# Single-residue changes in a nanobody against an Agenet-like domain

The target is an Agenet-like domain-containing protein from Pseudomonadota.

Target sequence: MKSKIFLAAGILAALVTSASAQTVGDWVLGNYKGGAYWFPGVVEKTGNGTVTVVYDDGDRETVGLTAVRPYDWMIGMKVECNFQGQGNWYPGTISALAGETIGIAYDDGDKETTKTGRCRSR

Starting nanobody binder, numbered sequentially along the chain: EVQLQASGGGLVQAGGSLRLSCAASGSISSILTRAWYRQSPGKERELVAKSSDGGITYADSVKGRFTISNDAAKNTVDLQMNSLKPEDTAVYYCNAFLRLYVAGRVVFEDVWGQGTQVTVSS

Co-folded model of the target and the binder:
């Protein structure tokens, strides 16, 4: 498990007030396309008040600092996942987590082992 | 290391079809996305089609005519090009976008195959 890392890169890191620290190569949760949900991704680069996030499905987005937060998923947390990749999102609880592999106990009693990129949180 | 080998280009009359294939070798488990790009003389390289766990994306100019597909047994990503037009004339490049771990951190890398010429005559 990676500890939280304060971004130490240059003057830009010093301008980030109480926001979560982001370092190139860190896992984060990104607010994909400004929607209601947060998806796992990795910081690819930082800029003047911006962060480029590569999501687990390979999509990439350059966003402001308020659109990223620490990757804090752990067993017991509630998420929604795209069951079997079919495009419908169902609520469940994280039952296992190892790297990009996530186990889900869905609220309706179904279970699934899938990739973190098929899941999102609020 | 990932290496890509593209094939299938050639000369075809307008309205015809070609199928491009891109074989990947090496550490293929690191690949997040597979894609085809093309470049015409004097123009920037442009995305044609991209495939990842998050789905498939096509350039507007090729939707309905081109289809990207994966063949897991051959470890290839293919581009079926139908209803070809002279404006599809370009060098086509396959691409793999990698997520690697180096010294405990994520690093991203693009790998490119050699180009394959597609020429569509009127």
């Amino acid at each position: 498990m990676k500890s939280k890392i304060f971004l130490a890169a240059g003057i830009l890191a010093a301008l980030v007030t109480s926001a979560s620290a982001q370092t190139v190569g860190d896992w984060v949760l990104g607010n994909y396309k400004g929607g209601a949900y947060w998806f796992p991704g990795v910081v690819e680069k930082t800029g003047n008040g911006t962060v480029t996030v590569v999501y687990d499905d390979g999509d990439r987005e350059t966003v402001g600092l308020t659109a990223v937060r620490p990757y804090d998923w752990m067993i017991g947390m509630k998420v929604e996942c795209n069951f079997q990749g079919q495009g419908n999102w169902y609520p469940g609880t994280i039952s296992a987590l190892a790297g990009e592999t996530i186990g889900i106990a869905y609220d309706d009693g179904d279970k699934e082992t899938t990739k973190t990129g098929r899941c999102r949180s609020r | 290391e990932v290496q890509l080998q593209a094939s299938g280009g050639g000369l075809v009359q307008a309205g015809g079809s070609l199928r491009l294939s891109c074989a990947a070798s090496g550490s293929i488990s690191s690949i997040l996305t597979r894609a085809w790009y093309r470049q015409s003389p004097g123009k920037e390289r442009e995305l044609v089609a991209k495939s990842s766990d998050g789905g498939i994306t096509y350039a507007d100019s090729v939707k309905g005519r081109f289809t990207i597909s994966n063949d897991a047994a051959k470890n290839t990503v293919d581009l079926q090009m139908n209803s070809l037009k002279p404006e599809d004339t370009a060098v086509y490049y396959c691409n793999a976008f990698l997520r690697l771990y180096v010294a405990g951190r994520v690093v991203f890398e693009d790998v490119w195959g050699q180009g394959t010429q597609v020429t569509v005559s009127s």

All structures and outcomes here are computed predictions of the binding interface, not measurements.

## Round 1

Binder arginine 105, in CDR3, is changed to tryptophan. The arginine forms a salt bridge with target Asp26 and a hydrogen bond to the backbone of target Val24. Predicted binding shows a regression from the incumbent, here the starting design, which is retained. The variant cannot be placed reliably on the target, perhaps because a neutral indole cannot replace the charge pair.

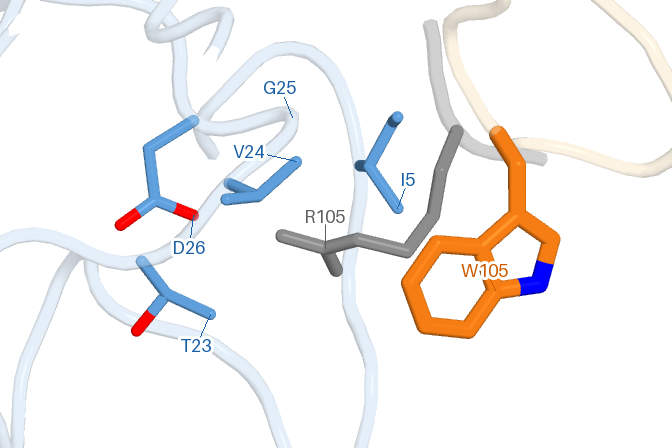
Binder arginine 105 (gray) to tryptophan (orange), with target Thr23, Val24, Gly25 and Asp26 in blue. In every panel, a dashed line is a polar contact in that particular model; a bond that most other predictions lack is treated as absent in the text.

## Round 2

Binder serine 52, in CDR2, is changed to threonine. The serine hydrogen-bonds to the backbone of target Asp57. The modelled interface is about as stable as before, and serine stays. Threonine preserves the bond and adds contact with target Gly58, suggesting that either hydroxyl serves and the extra methyl contributes little.

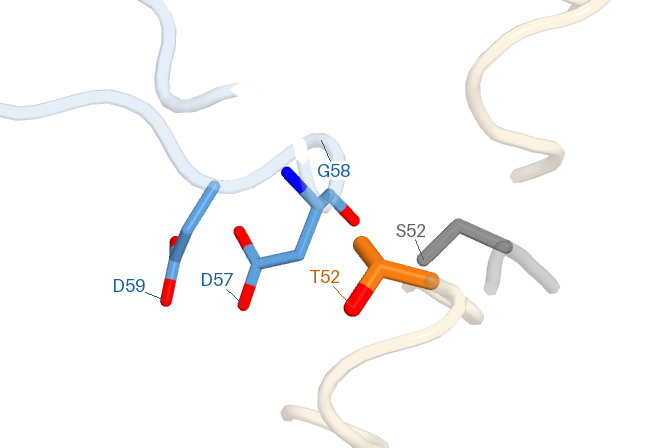
Binder serine 52 to threonine, beside target Asp57, Gly58 and Asp59.

## Round 3

Binder aspartate 53, a CDR2 residue salt-bridged to target Lys115, is changed to arginine. The variant is predicted to be a weaker binder than the incumbent and is dropped. No dependable binding mode emerges. Reversing the charge probably turns attraction to the lysine into repulsion.

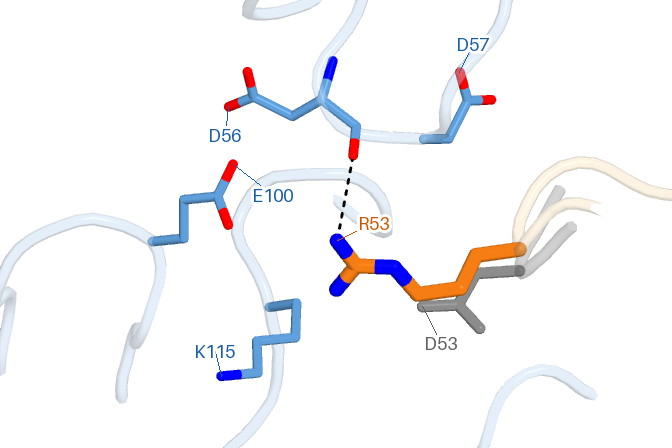
Binder aspartate 53 to arginine, with target Asp56, Asp57, Glu100 and Lys115.

## Round 4

Binder glycine 54, in CDR2, is changed to threonine. The glycine only grazes target Asp57. With this change, predicted binding improves, and Thr54 enters the incumbent. Threonine makes the same marginal contact, so the contacts do not explain the gain. Its small, branched side chain may restrain a loop that glycine leaves flexible.

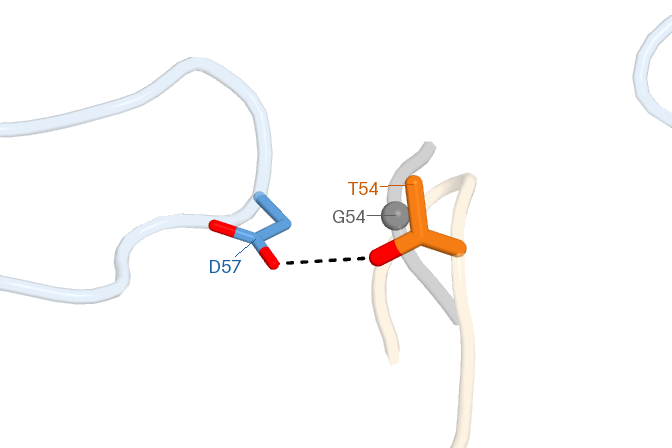
Binder glycine 54 to threonine, next to target Asp57.

## Round 5

Binder tyrosine 101, in CDR3, is changed to tryptophan. The tyrosine hydrogen-bonds to target Trp27 and Glu100. Against the target, the tryptophan form is predicted to perform far worse than the incumbent, which stands. Its placement is uncertain. In this background, the hydrogen bonds of the tyrosine may help hold the loop in position.

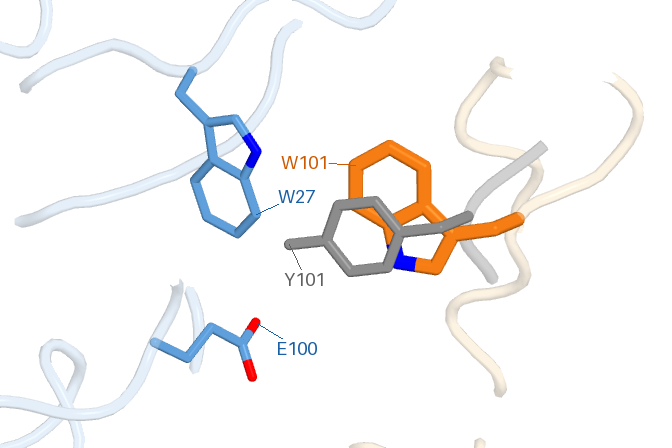
Binder tyrosine 101 to tryptophan, with target Trp27 and Glu100.

## Round 6

Binder arginine 99, in CDR3, is changed to glutamine. The arginine lies against target Trp27 and forms salt bridges with target Asp56 and Glu100. Set against the incumbent, the variant is expected to bind far more weakly, and it is discarded. The prediction yields no well-defined complex. Glutamine can donate hydrogen bonds but lacks the positive charge that these acidic loop residues appear to require.

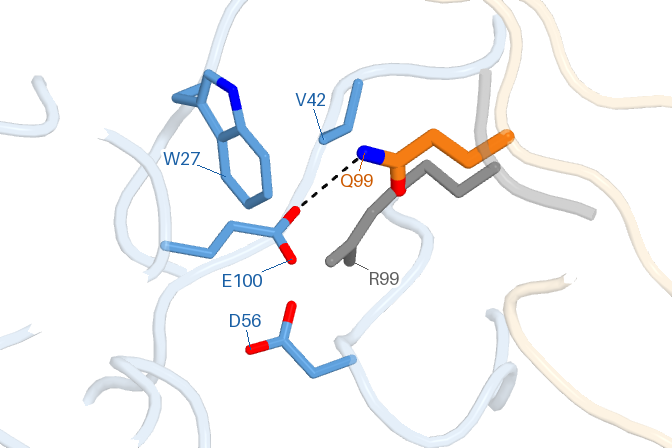
Binder arginine 99 to glutamine, among target Trp27, Val42, Asp56 and Glu100.

## Round 7

Binder arginine 105, still paired with target Asp26, is changed to tyrosine. The computed result is a large regression from the incumbent, so arginine remains. As with tryptophan, no trustworthy orientation is found. At this stage, a neutral aromatic ring seems a poor substitute for the positive charge.

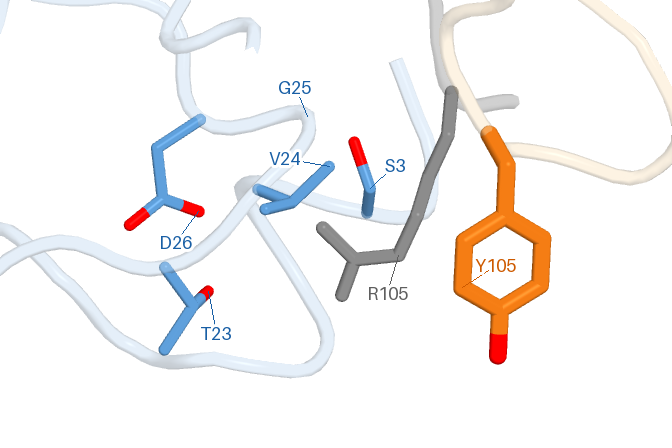
Binder arginine 105 to tyrosine, near target Thr23, Val24, Gly25 and Asp26.

## Round 8

Binder phenylalanine 108, in CDR3, is changed to methionine. The ring rests on the target strand residues Val42, Glu44 and Val54. The modelled interface after this change is much less stable, and the incumbent is kept. The variant has no settled position on the target. Methionine is also hydrophobic, so this patch probably favors a broad, rigid ring over a flexible chain.

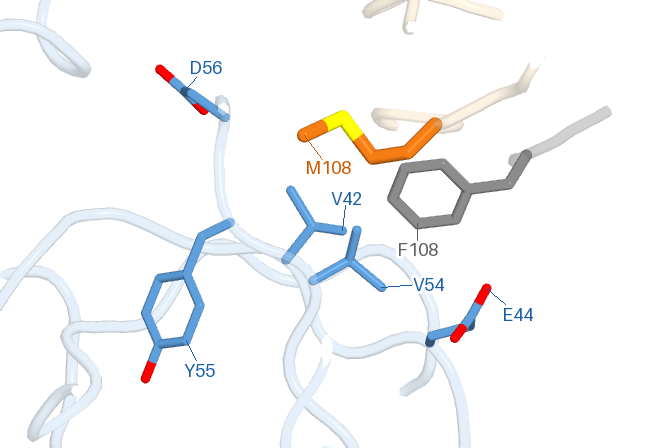
Binder phenylalanine 108 to methionine, with target Val42, Glu44 and Val54.

## Round 9

Binder threonine 54, in slight contact with target Asp57, is changed to lysine. This variant is a far weaker predicted binder than the incumbent and is not carried forward. Its binding geometry is unresolved, although a nearby aspartate might seem to invite a positive charge. The long side chain may not fit where threonine does.

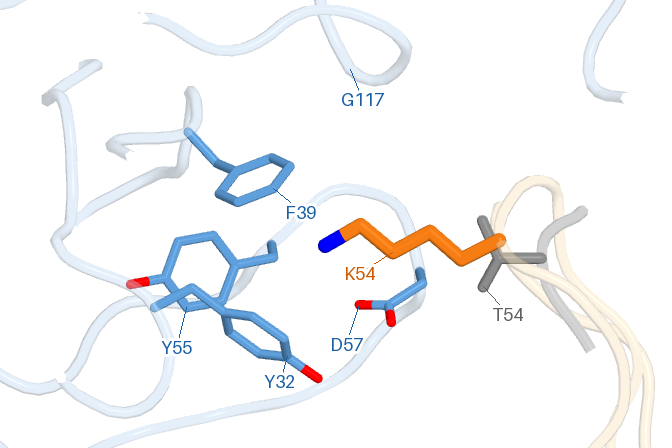
Binder threonine 54 to lysine, with target Phe39, Tyr55, Asp57 and Gly117.

## Round 10

Binder phenylalanine 108, which covers target Val42, Glu44 and Val54, is changed to tryptophan. Computed binding improves, and Trp108 joins the incumbent. The indole meets the same residues, plausibly covering them more fully, in keeping with the preference for a ring over methionine.

Other contacts shift as well. Binder Leu32 moves from target Asp56 to Gly58, while binder Asp53 gains contact with target Arg118 and a backbone hydrogen bond to target Asn82. Binder Tyr101 loses its hydrogen bond to target Trp27, and binder Arg105 loses its salt bridge to target Asp26, which now appears dispensable.

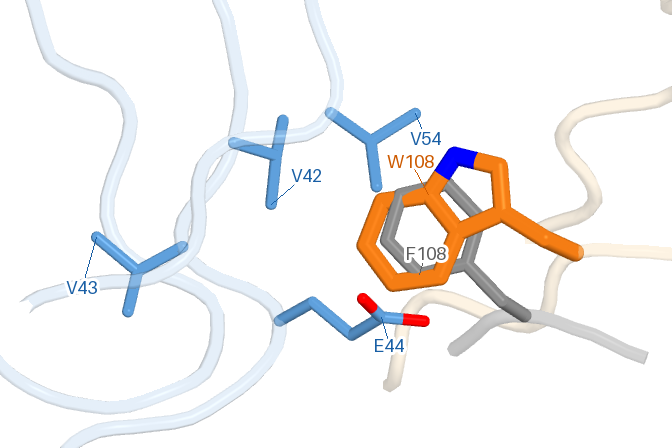
Binder phenylalanine 108 to tryptophan, with target Val42, Val43, Glu44 and Val54.

## Round 11

Binder threonine 33, in CDR1, is changed to asparagine. The threonine scarcely reaches target Asp57 and Gly58. The asparagine form performs better than the incumbent in the prediction and replaces it. Asn33 hydrogen-bonds to the backbone of target Asp57, while binder Ser52 loses its packing against that residue. The longer reach of the amide probably turns a loose approach into a specific bond.

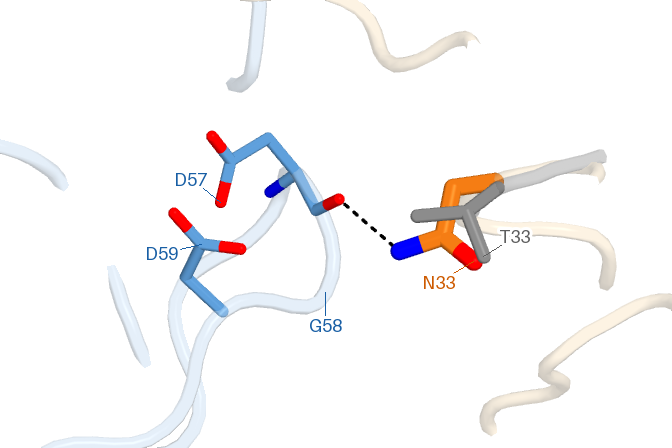
Binder threonine 33 to asparagine, beside target Asp57, Gly58 and Asp59.

## Round 12

Binder phenylalanine 97, in CDR3, is changed to tryptophan. The phenyl ring sits against target Val54 and Gly58. Compared with the incumbent, the variant is predicted to bind much more weakly, and phenylalanine stays. No reliable arrangement of the complex is obtained. Unlike binder position 108, this site may lack room for an indole.

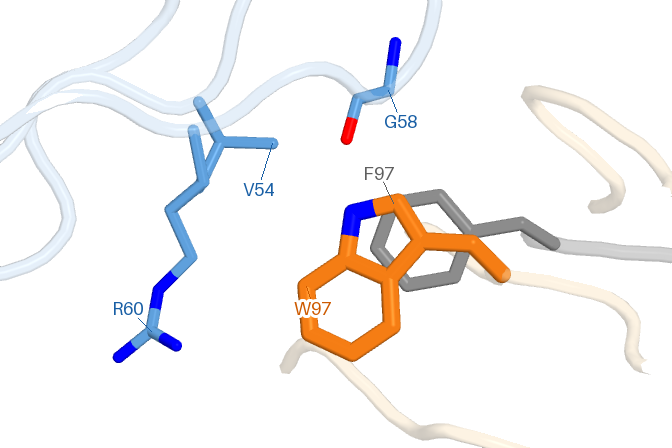
Binder phenylalanine 97 to tryptophan, with target Val54, Gly58 and Arg60.

## Round 13

Binder tyrosine 101 is again changed to tryptophan. The tyrosine now only brushes target Trp27 and Glu100. The predicted result is an improvement on the incumbent, and Trp101 is adopted. The indole lies against target Trp27 and Val42, and binder Ser52 regains its packing against target Asp57.

The same change is strongly disfavored in round 5, before the binder acquires Trp108 and Asn33. A likely explanation is that the tyrosine no longer has hydrogen bonds to sacrifice, so a larger nonpolar surface comes at little cost.

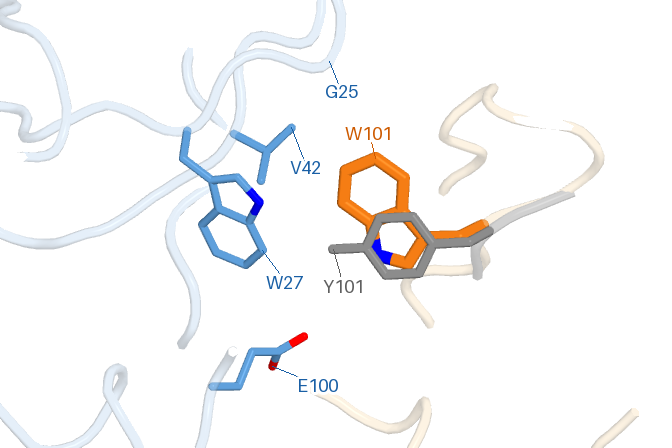
Binder tyrosine 101 to tryptophan, with target Gly25, Trp27, Val42 and Glu100.

## Round 14

Binder aspartate 53 is changed to proline. The aspartate forms salt bridges with target Lys115 and Arg118, contacts target Gly117 and Arg118, and hydrogen-bonds through its backbone to target Asn82. The resulting interface is modelled as far less stable, so aspartate is retained.

Proline keeps the backbone bond and the packing and also touches target Asp57, while binder Leu32 gains contact with target Asp56. The salt bridges, however, are gone. Together with the arginine result, this points to negative charge as the main requirement, although proline may also strain the loop.

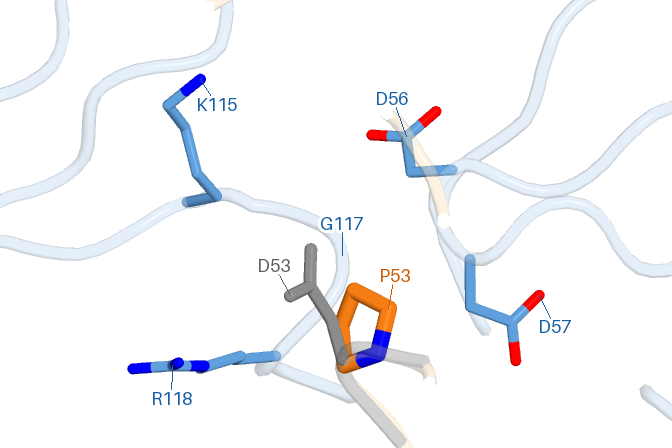
Binder aspartate 53 to proline, with target Asp57, Lys115, Gly117 and Arg118.

## Round 15

Binder leucine 100, a CDR3 residue with no consistent target contact, is changed to arginine. The variant is predicted to be about as effective a binder as the incumbent, which stays. Arginine finds no lasting partner either, so the side chain probably faces away from the interface.

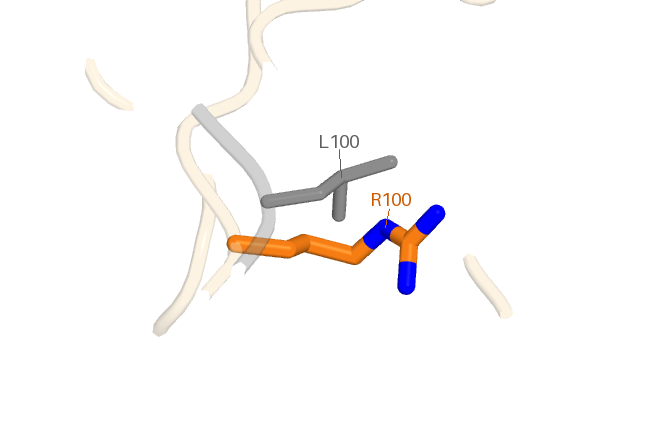
Binder leucine 100 to arginine, with no target residue near enough to be shown.

## Round 16

Binder threonine 54 is changed to glutamine. By now the threonine nestles against target Phe39, Asp57 and Trp89 and hydrogen-bonds to that aspartate. Predicted binding suffers greatly, and the change is rejected. Glutamine touches the same residues without the hydrogen bond, and binder Asp53 loses contact with target Gly117. Given the glycine and lysine results, the site seems to favor a short, branched side chain with a polar group near the backbone.

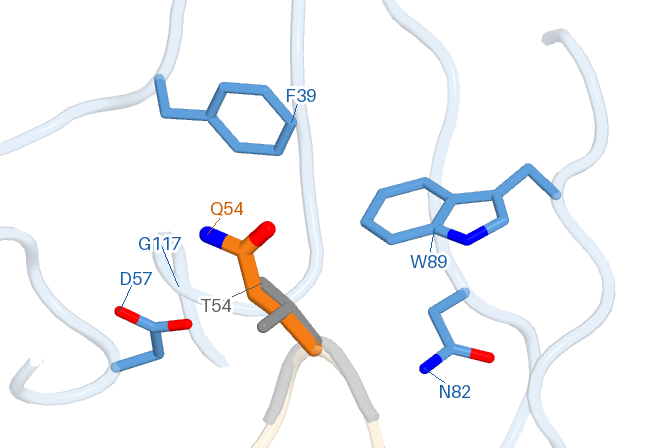
Binder threonine 54 to glutamine, with target Phe39, Asp57, Asn82, Trp89 and Gly117.

## Round 17

Binder arginine 99 is changed to glycine. The arginine now lies against target Val42 and remains salt-bridged to target Asp56 and Glu100. The glycine form is computed to perform far worse than the incumbent, which is kept. It cannot be positioned with any certainty. As with glutamine, loss of the charge is the likely cause, perhaps compounded by lost packing and a looser loop.

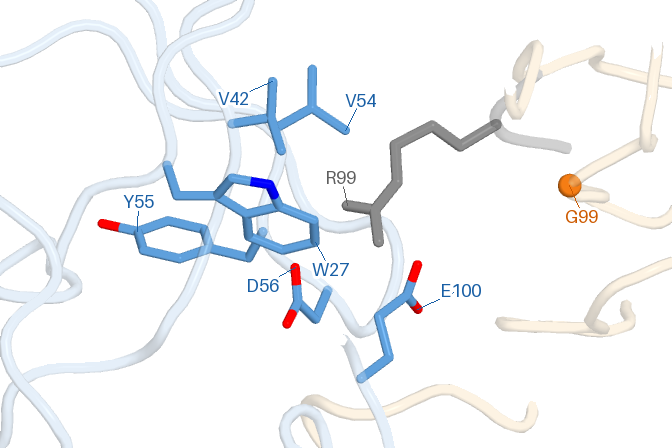
Binder arginine 99 to glycine, overlaid on the earlier design's pose, with target Trp27, Val42, Asp56 and Glu100.

## Final design and target preferences

The best design carries threonine 33 to asparagine, glycine 54 to threonine, tyrosine 101 to tryptophan and phenylalanine 108 to tryptophan. It is predicted to bind far better than the starting design, and its interface is modelled with confidence.

Final sequence: EVQLQASGGGLVQAGGSLRLSCAASGSISSILNRAWYRQSPGKERELVAKSSDTGITYADSVKGRFTISNDAAKNTVDLQMNSLKPEDTAVYYCNAFLRLWVAGRVVWEDVWGQGTQVTVSS

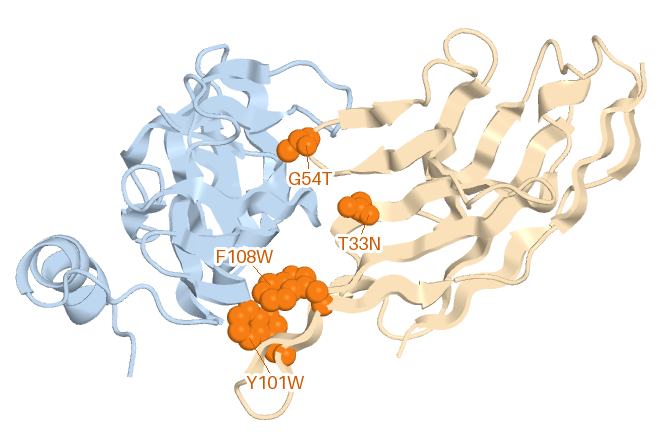
The whole final complex, with the target in pale blue, the binder in pale orange and the side chains that differ from the start as orange spheres.

The predictions favor complementary charges at the target's loops. Binder position 99 calls for a long, positive side chain facing target Asp56 and Glu100, and binder position 53 for a negative one facing target Lys115 and Arg118. Binder Lys50 also pairs with target Asp59, although no round tests its importance.

Over the target's strands, they favor aromatic rings sized to each site. Binder Trp108 covers target Val42, Glu44 and Val54, while binder Trp101 meets target Trp27 and Val42, a benefit seen only in the later background. Binder position 97 prefers the smaller phenylalanine. Around target Asp57, compact hydrogen-bonding residues are favored, namely binder Asn33 and Thr54.

The changes to avoid in the binder are removing or reversing the charge at 53, removing it at 99, long side chains at 54, tryptophan at 97 and a flexible chain at 108. Aromatic replacements at 105 are also disfavored, at least while its salt bridge is present. Because contacts shift as changes accumulate, a rejected change can merit another test once its surroundings have altered.